A tyrosine on a loop of the target, a DUF5655 domain-containing protein, meets the starting nanobody's CDR1 loop, CDR2 loop and framework all at once. The rest of the site mixes further aromatic rings with lysines and other polar residues.

Target sequence: MNPSTHEEYFASASPEARPLLQAIQKKVEELLPNASRCISYKMPAFKQEQVFFYFAAFKKHIGVYPPVTNDAALIKELAPYRGEKGNLSFPFGEPLPIELIGRVALALARQYTSK

Starting nanobody: QVQLVESGGGLVQAGGSLRLSCAASGSSYILDEAGWYRQAPGKQRELVAAIEINGRTSYADSVKGRFTISRGNAKNTVYLQMNSLSVEDTAVYYCAATFIDLDSDSYNDLSYDYWGQGTQVTVSS

Co-folded model of the target and the binder:
Amino acid sequence: MNPSTHEEYFASASPEARPLLQAIQKKVEELLPNASRCISYKMPAFKQEQVFFYFAAFKKHIGVYPPVTNDAALIKELAPYRGEKGNLSFPFGEPLPIELIGRVALALARQYTSK
Amino acid sequence: QVQLVESGGGLVQAGGSLRLSCAASGSSYILDEAGWYRQAPGKQRELVAAIEINGRTSYADSVKGRFTISRGNAKNTVYLQMNSLSVEDTAVYYCAATFIDLDSDSYNDLSYDYWGQGTQVTVSS
């Protein structure tokens, strides 16, 4: 399946995943109103000068990419969700930490902004 | 199972150019982070260029301005454009990558353990 919009991607997502994806989209747009929606590598993503935030539904979790590397305090806070490569996983059976995910989006926007 | 296949190596005169390609098998895999490494006889393998999922690149000092790493339109292909080649660039070039499996239940991404078999680049003076 090759969605061309967030809406197409979300429509194909499971009933468990869809509201989580929508919540993430809403949070990122609230915090970063100048970011643009895009689909990159078949995943919903956000872009400024370059794509900085990817989020996708898996069978039992939401994945968030790429790794935060520019905020040591945030990285420590992310430890329960952070895999070996630094990518994030948020299991469906737990409350989605939407405020934390928002801070991830802000950190990634800074990480991939040329100065 | 993922396999990485390099191509595009060969013999070239100094000052010339080559374009290396690295393709991953399997339609469900995305190259998360990928790189080109090289190893000359008697030397340790060194990182030449790397590219992140979002297209951010990095280069060894010895190749900056001459080599360009890029992704193909398909998410499973990475290229290394090598310009202004010199004899010091002679080496076996390896592709290495970490993958995201969109069909996976796993929380962990694949590691950098995925390497191609290598492709020889020989630069003649």

That tyrosine is target Tyr41, with numbering sequential along each chain rather than by an antibody scheme. All structures and shifts in binding here come from computation, not experiment. Each step mutates the baseline, meaning the best binder so far, and is compared with it. Mutations carry forward only when they make a new baseline.

## Step 1: Positions 29 and 109

What does p.Tyr29Phe/p.Asp109Pro do to the starting design?

Prediction: It makes a poorer predicted binder. Binder Tyr29 has no stable target contact, while Asp109 hydrogen-bonds to target Asn87. Proline's side chain cannot do that and also constrains the backbone, but the variant cannot be placed reliably, so the cause is uncertain.

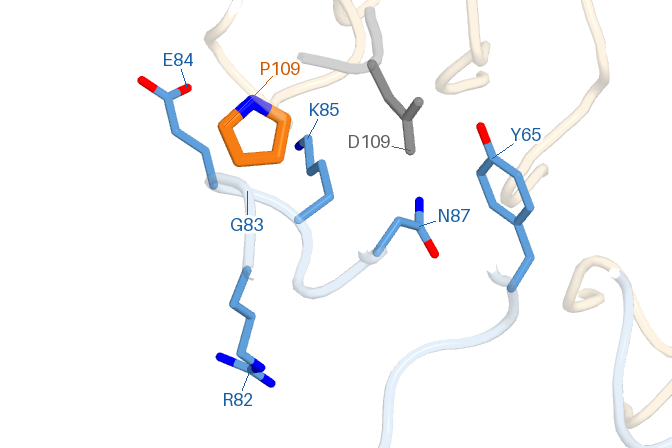
With the variant laid onto the earlier pose, p.Asp109Pro appears with the old side chain gray, the new one orange, and target residues including Tyr65 and Asn87 blue. Throughout, dashed lines are the polar contacts of just the one model drawn; the text counts only contacts that most of the models share.

## Step 2: Two methionines

How does p.Asn54Met/p.Asp101Met fare?

Prediction: Predicted binding is weaker. Binder Asn54 hydrogen-bonds to the backbone of target Val51 and rests against target Val51, Tyr54 and Tyr112; binder Asp101 only grazes target Phe58. No trustworthy pose emerges, though losing the compact amide at 54 may contribute.

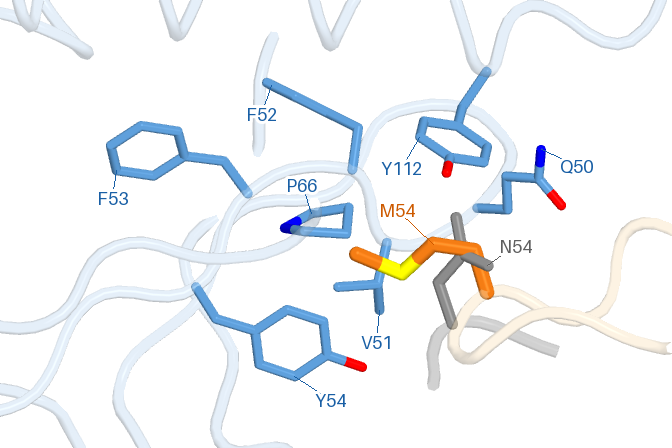
The p.Asn54Met mutation beside target Val51, Tyr54 and Tyr112.

## Step 3: Positions 54 and 100

What follows when p.Asn54Phe/p.Ile100Val enlarges one side chain and trims another?

Prediction: The variant is a poorer predicted binder, and its placement is uncertain. Phenylalanine cannot supply asparagine's hydrogen bond, and valine may reach less well to target Phe58 and Tyr65, where binder Ile100 sits.

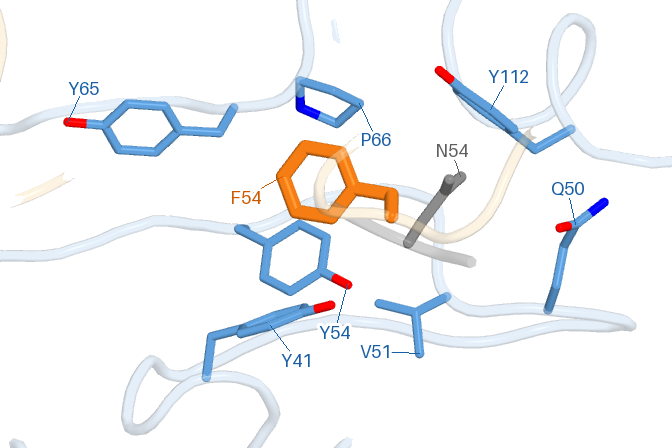
Target Val51, Tyr54 and Tyr112 around p.Asn54Phe.

## Step 4: A charge reversal

Does p.Asp32Lys/p.Leu110Ala shift binding either way?

Prediction: Predicted binding is essentially unchanged, so the baseline stays. Binder Asp32 hydrogen-bonds to target Asn87, whereas lysine lies against target Tyr65 and Asn87, perhaps an even trade. Neither residue at 110 makes a lasting contact, and binder Tyr107 gains one with target Lys60.

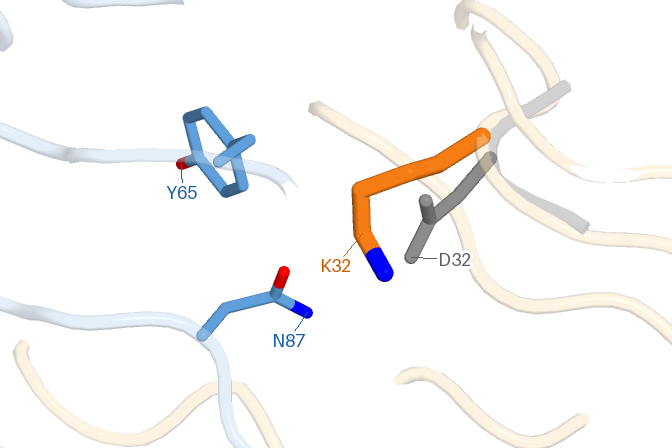
The p.Asp32Lys mutation with target Tyr65 and Asn87.

## Step 5: An isomer and a proline

What happens with p.Ile53Leu/p.Tyr107Pro?

Prediction: Predicted binding is stronger, and both mutations enter the baseline. Binder Leu53 keeps isoleucine's packing against target Tyr41 and Tyr54 and adds a hydrogen bond from its own backbone to that Tyr41. Branching farther from the backbone may let it settle more comfortably. Binder position 107 moves its contact from target Ser89 to His61, while framework Arg71 loses its packing against target Tyr41. Either mutation could account for the gain.

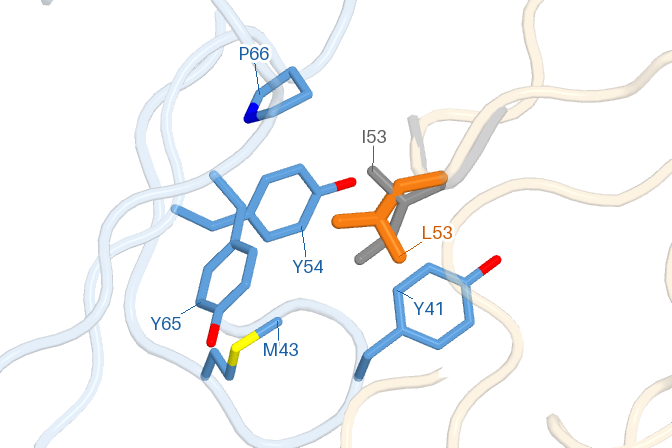
The p.Ile53Leu mutation among target Tyr41, Tyr54 and Tyr65.

## Step 6: Positions 53 and 111

How does p.Leu53Val/p.Ser111Gln compare?

Prediction: It is a much poorer predicted binder, with no dependable pose. Binder Ser111 only brushes target Glu84 and Lys85, so suspicion falls on valine, which may be too short to span target Tyr41 and Tyr54 as leucine does.

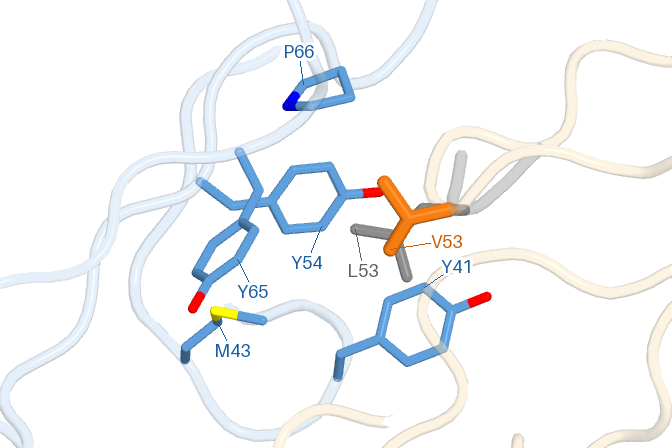
Target Tyr41, Tyr54 and Tyr65 around p.Leu53Val.

## Step 7: Two branched side chains

What is the effect of p.Arg56Ile/p.Ser111Thr?

Prediction: Predicted binding weakens. Binder Ile56 keeps contact with target Tyr112 and adds target Gln50, but loses arginine's hydrogen bond to the backbone of target Gln111, a plausible cost. Thr111 drops serine's faint contacts. Binder Asp32 also loses its bond to target Asn87, although binder Asp109 now engages target Phe58 and Asn87, and binder Leu110 meets target Lys85.

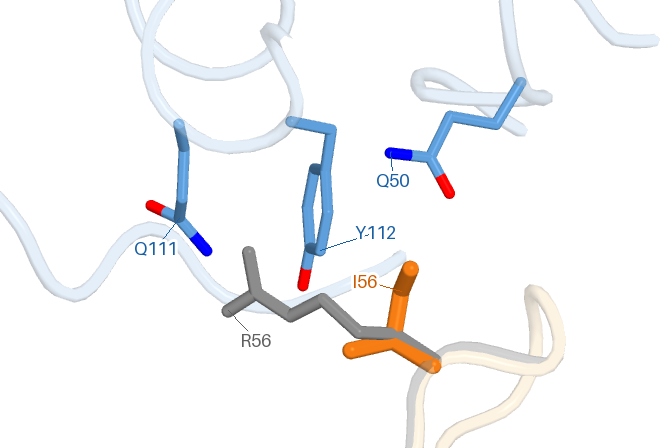
The p.Arg56Ile mutation with target Gln50, Gln111 and Tyr112.

## Step 8: Polar residues in CDR3

Where does p.Pro107Asn/p.Ser111Arg lead?

Prediction: It leads to weaker predicted binding. Asparagine rests on target His61 just as proline does, and arginine merely loses serine's light touch on target Glu84 and Lys85. These contacts do little to explain the decline.

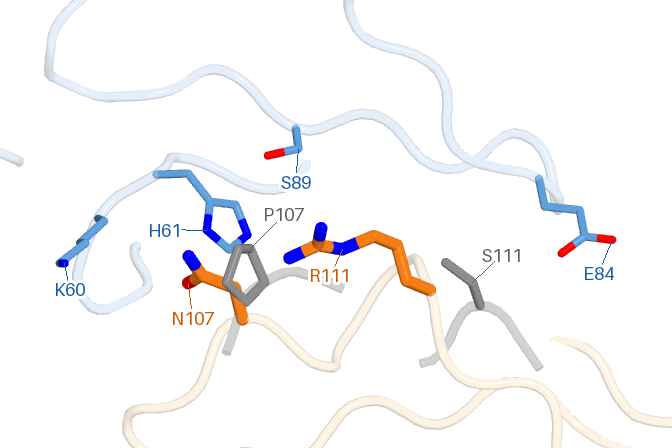
The p.Pro107Asn/p.Ser111Arg pair with target Lys60, His61, Glu84 and Ser89.

## Step 9: Positions 52 and 53

How does the site respond to p.Glu52Arg/p.Leu53Phe?

Prediction: Predicted binding is far weaker, and the new contacts cannot be established. Binder Glu52 hydrogen-bonds to target Tyr112, and arginine cannot accept a bond as glutamate can. A rigid phenyl ring may also crowd leucine's place against target Tyr41 and Tyr54.

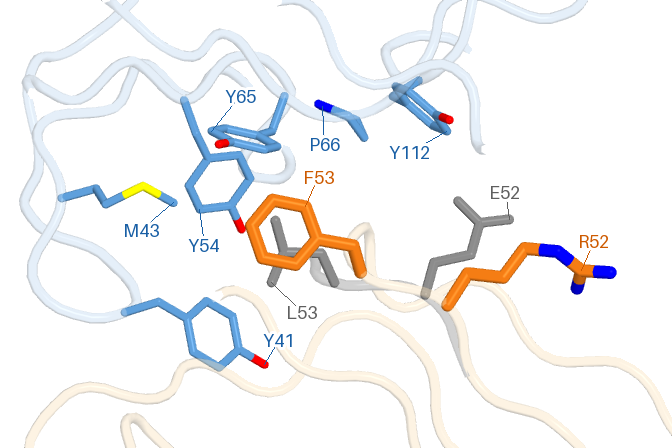
The p.Glu52Arg/p.Leu53Phe pair near target Tyr41, Tyr54 and Tyr112.

## Step 10: An isomer and an acid

What comes of p.Ile100Leu/p.Pro107Glu?

Prediction: A much poorer predicted binder results, without a reliable pose. Binder Ile100 fits against target Phe58 and Tyr65, and binder Pro107 against target His61. Leucine is similarly hydrophobic, so its different shape, the replacement of rigid proline, or both may be responsible.

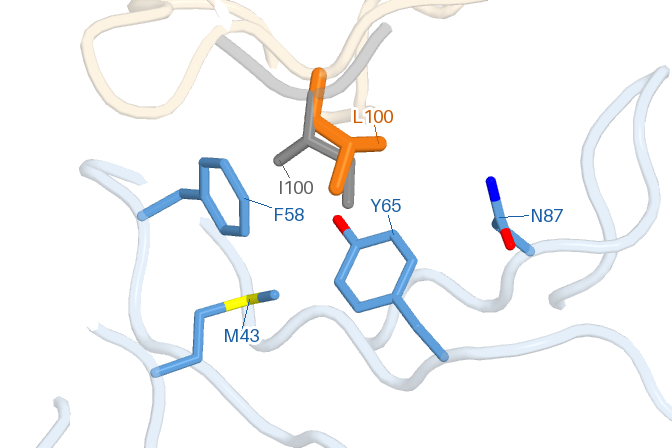
The p.Ile100Leu mutation among target Met43, Phe58 and Tyr65.

## Step 11: Positions 30 and 102

What if p.Ile30Tyr/p.Leu102His swaps two aliphatic side chains for rings?

Prediction: Predicted binding becomes much weaker. In the baseline, binder Ile30 leans on target Tyr41, and binder Leu102 on target Met43 and Phe58. More polar, flat rings may suit these hydrophobic contacts badly, but the modelled complex is too uncertain to show it.

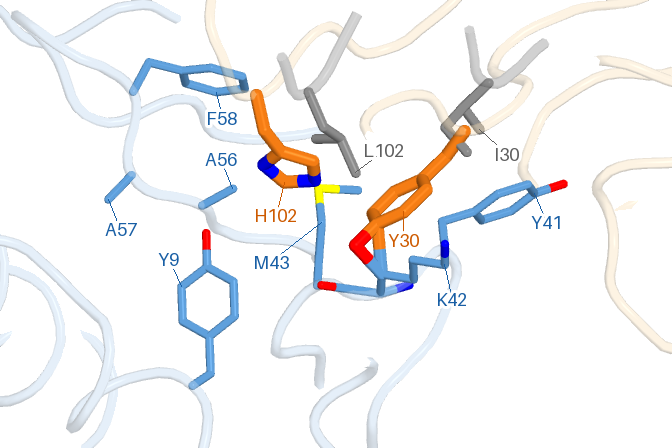
The p.Ile30Tyr/p.Leu102His pair with target Tyr41, Met43 and Phe58.

## Step 12: Two smaller side chains

How much difference does p.Ile30Val/p.Asn54Ser make?

Prediction: The variant is a far poorer predicted binder and has no convincing placement. Valine may cover less of target Tyr41. Serine may fall short of asparagine's hydrogen bond to the target Val51 backbone and its packing against target Tyr54 and Tyr112.

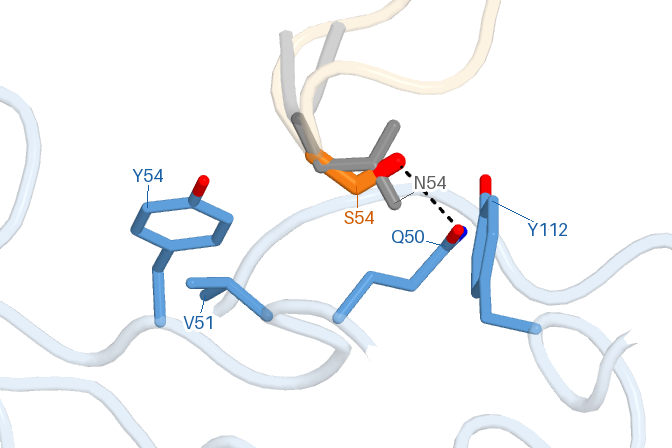
Target Val51, Tyr54 and Tyr112 around p.Asn54Ser.

## Step 13: Two tyrosines

What does p.Gly55Tyr/p.Arg56Tyr bring to CDR2?

Prediction: It brings much weaker predicted binding and an unresolved pose. Binder Gly55 hardly reaches target Gln50, but may allow a backbone turn that tyrosine resists. Replacing Arg56 also removes the side chain that bonds to target Gln111 and lies along target Tyr112.

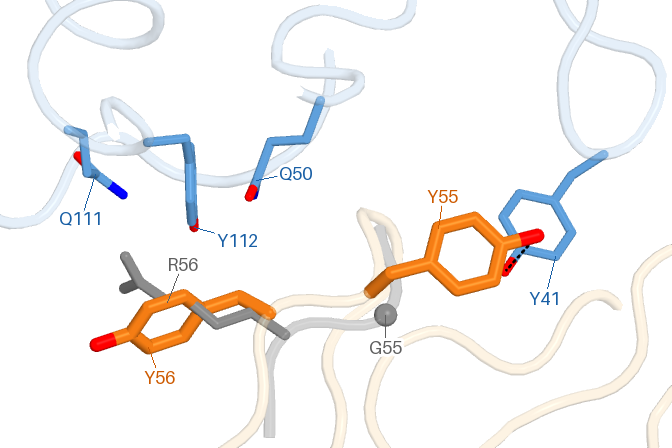
The p.Gly55Tyr/p.Arg56Tyr pair beside target Gln50, Gln111 and Tyr112.

## Step 14: Polar for polar

How does p.Thr98Ser/p.Ser106Gln turn out?

Prediction: It is a better predicted binder and becomes the baseline. Binder Ser98 sits against target Lys85 as threonine does, and binder Gln106 just reaches target His61, where serine has no regular contact. Such small differences leave the gain largely unexplained.

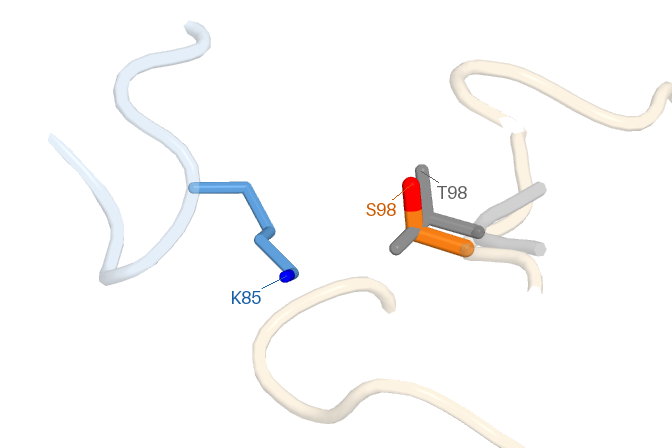
The p.Thr98Ser mutation next to target Lys85.

## Step 15: Positions 104 and 108

What should we expect from p.Ser104Arg/p.Asn108Leu?

Prediction: Predicted binding is weaker. Binder Ser104 skims target Phe58 and Lys59, while arginine skims only the former. At binder position 108, light contact shifts from target Gly83 and Asn87 to Ser89, and binder Leu102 gains packing against target Phe58. Added positive charge near the target's lysines might hurt, but the contacts give no clear cause.

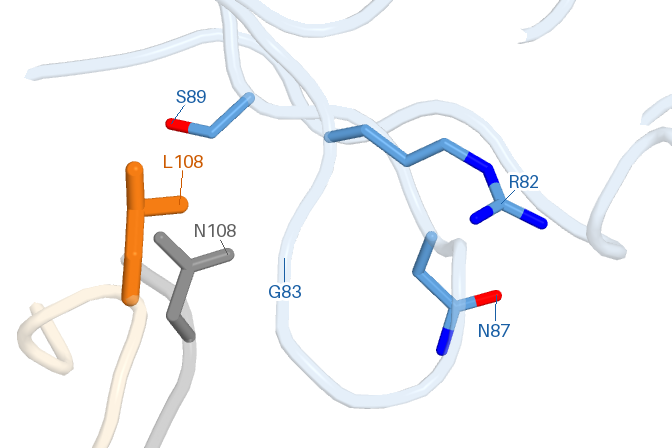
The p.Asn108Leu mutation near target Gly83, Asn87 and Ser89.

## Step 16: A shift in charge

What happens when p.Pro107Arg/p.Asp113Ile makes CDR3 less negative?

Prediction: The design becomes a poorer predicted binder. Binder Asp113 forms a salt bridge with target Lys85, and isoleucine offers no stable contact in its place, a likely cost. Arg107, like proline, only grazes target His61 and Ser89, adding a slight touch on target Pro80.

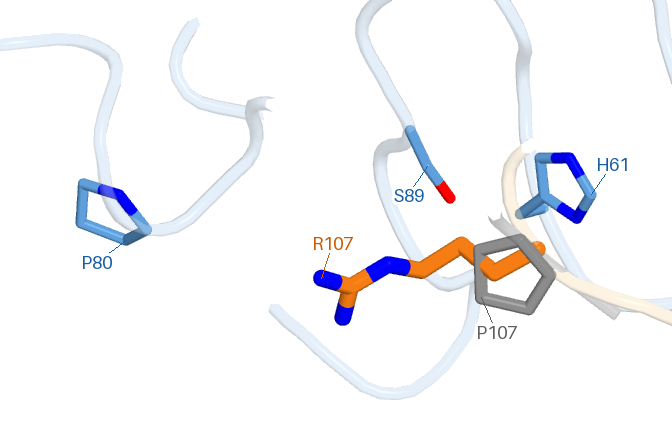
The p.Pro107Arg mutation with target His61, Pro80 and Ser89.

## Step 17: Positions 56 and 112

How does the binder fare with p.Arg56Gly/p.Tyr112Glu?

Prediction: Its predicted binding weakens. Glycine gives up arginine's hydrogen bond to target Gln111 and its packing against target Tyr112. The binder's own Tyr112 lightly touches target Glu84 and Lys85, which glutamate does not sustain. Either loss may matter.

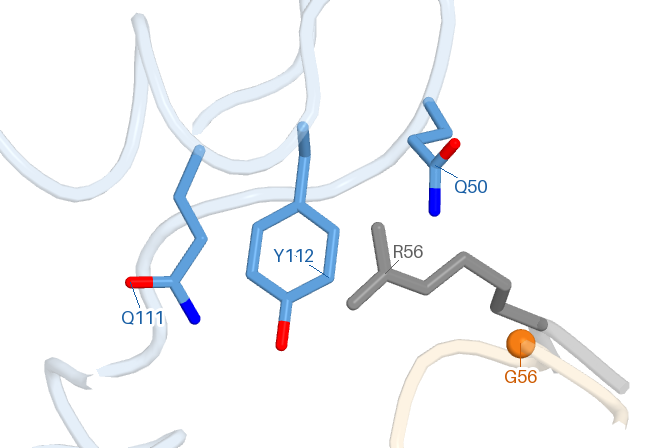
Target Gln50, Gln111 and Tyr112 around p.Arg56Gly.

## Step 18: Positions 53 and 100

What results from p.Leu53Gly/p.Ile100Leu?

Prediction: Predicted binding is far weaker, with no credible pose. Glycine has no side chain to fill leucine's place among target Tyr41, Tyr54 and Tyr65. Binder Leu100, also present in step 10, may again match target Phe58 and Tyr65 less well than isoleucine.

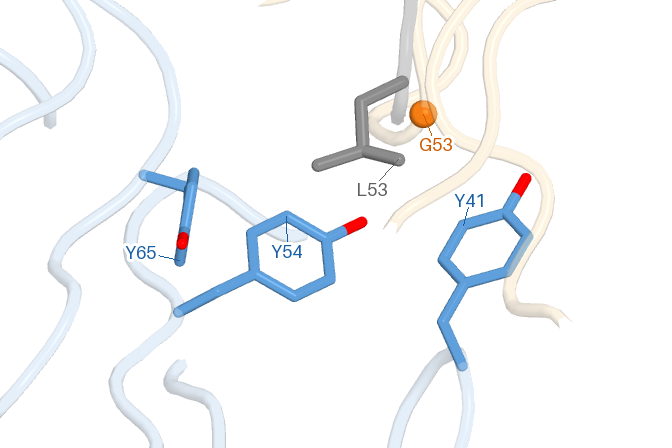
The p.Leu53Gly mutation among target Tyr41, Tyr54 and Tyr65.

## Step 19: Two CDR1 positions

What does p.Ser27Asp/p.Asp32Tyr do?

Prediction: It strengthens predicted binding, and both mutations are kept. Where binder Asp32 hydrogen-bonds to target Asn87, tyrosine nestles against target Tyr65, Pro67, Lys85 and Asn87 and bonds to the backbone of the last two. Combining a ring with a hydroxyl probably matters more than binder Asp27's new, faint contact with target Lys42, though neither mutation is tested alone.

Elsewhere, binder Ile100 and Leu102 gain packing against target Met43 and Lys42, respectively, and binder Asn108 bonds to target Asn87. Binder Asn54 loses its packing against target Val51 and Tyr54, as does binder Lys75 against target Tyr41.

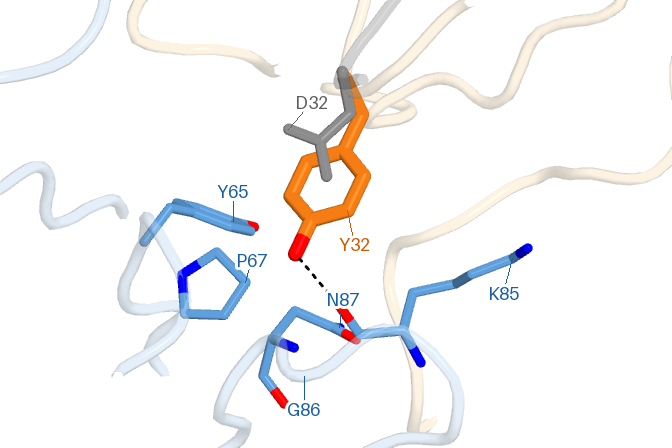
The p.Asp32Tyr mutation with target Tyr65, Pro67, Lys85 and Asn87.

## The resulting design

The best design is that of step 19, carrying p.Ser27Asp/p.Asp32Tyr/p.Ile53Leu/p.Thr98Ser/p.Ser106Gln/p.Tyr107Pro. Its predicted binding is far stronger than the starting nanobody's, and its interface is modelled with moderate confidence.

Final sequence: QVQLVESGGGLVQAGGSLRLSCAASGDSYILYEAGWYRQAPGKQRELVAAIELNGRTSYADSVKGRFTISRGNAKNTVYLQMNSLSVEDTAVYYCAASFIDLDSDQPNDLSYDYWGQGTQVTVSS

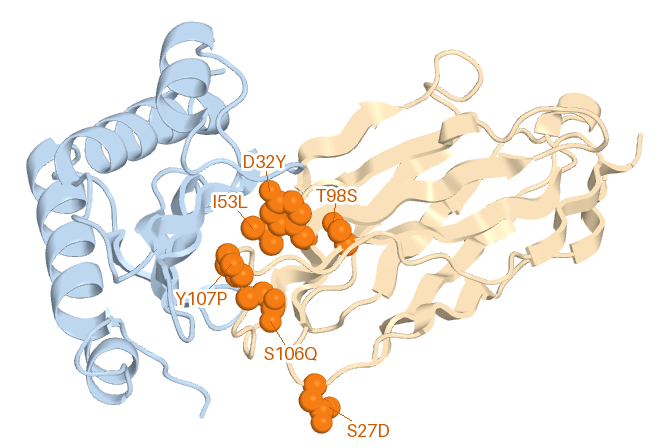
The whole final complex, with the target pale blue, the binder pale orange, and side chains that differ from the start as orange spheres.

## What this target wants

Because mutations come in pairs, preferences at single positions are inferences. The predictions favor aliphatic binder side chains of particular shapes against the target's rings: Ile30 on target Tyr41, Leu53 among target Tyr41, Tyr54 and Tyr65, and Ile100 against target Met43, Phe58 and Tyr65. At binder position 32 they favor tyrosine, which both packs and hydrogen-bonds, and at 107 proline, whose backbone bonds to target Ser89 in the final model.

Polar contacts complete that model. Binder Asn54 and Arg56 lie against target Tyr112, framework Arg71 bonds to target Tyr41, binder Asp109 bonds to target His61 and Tyr65, and binder Glu33 forms a salt bridge with target Lys85.

The predictions argue against smaller or aromatic side chains at binder positions 30 and 53, even conservative swaps at 100, replacing Asn54 or Arg56, and stripping acidic residues from CDR3.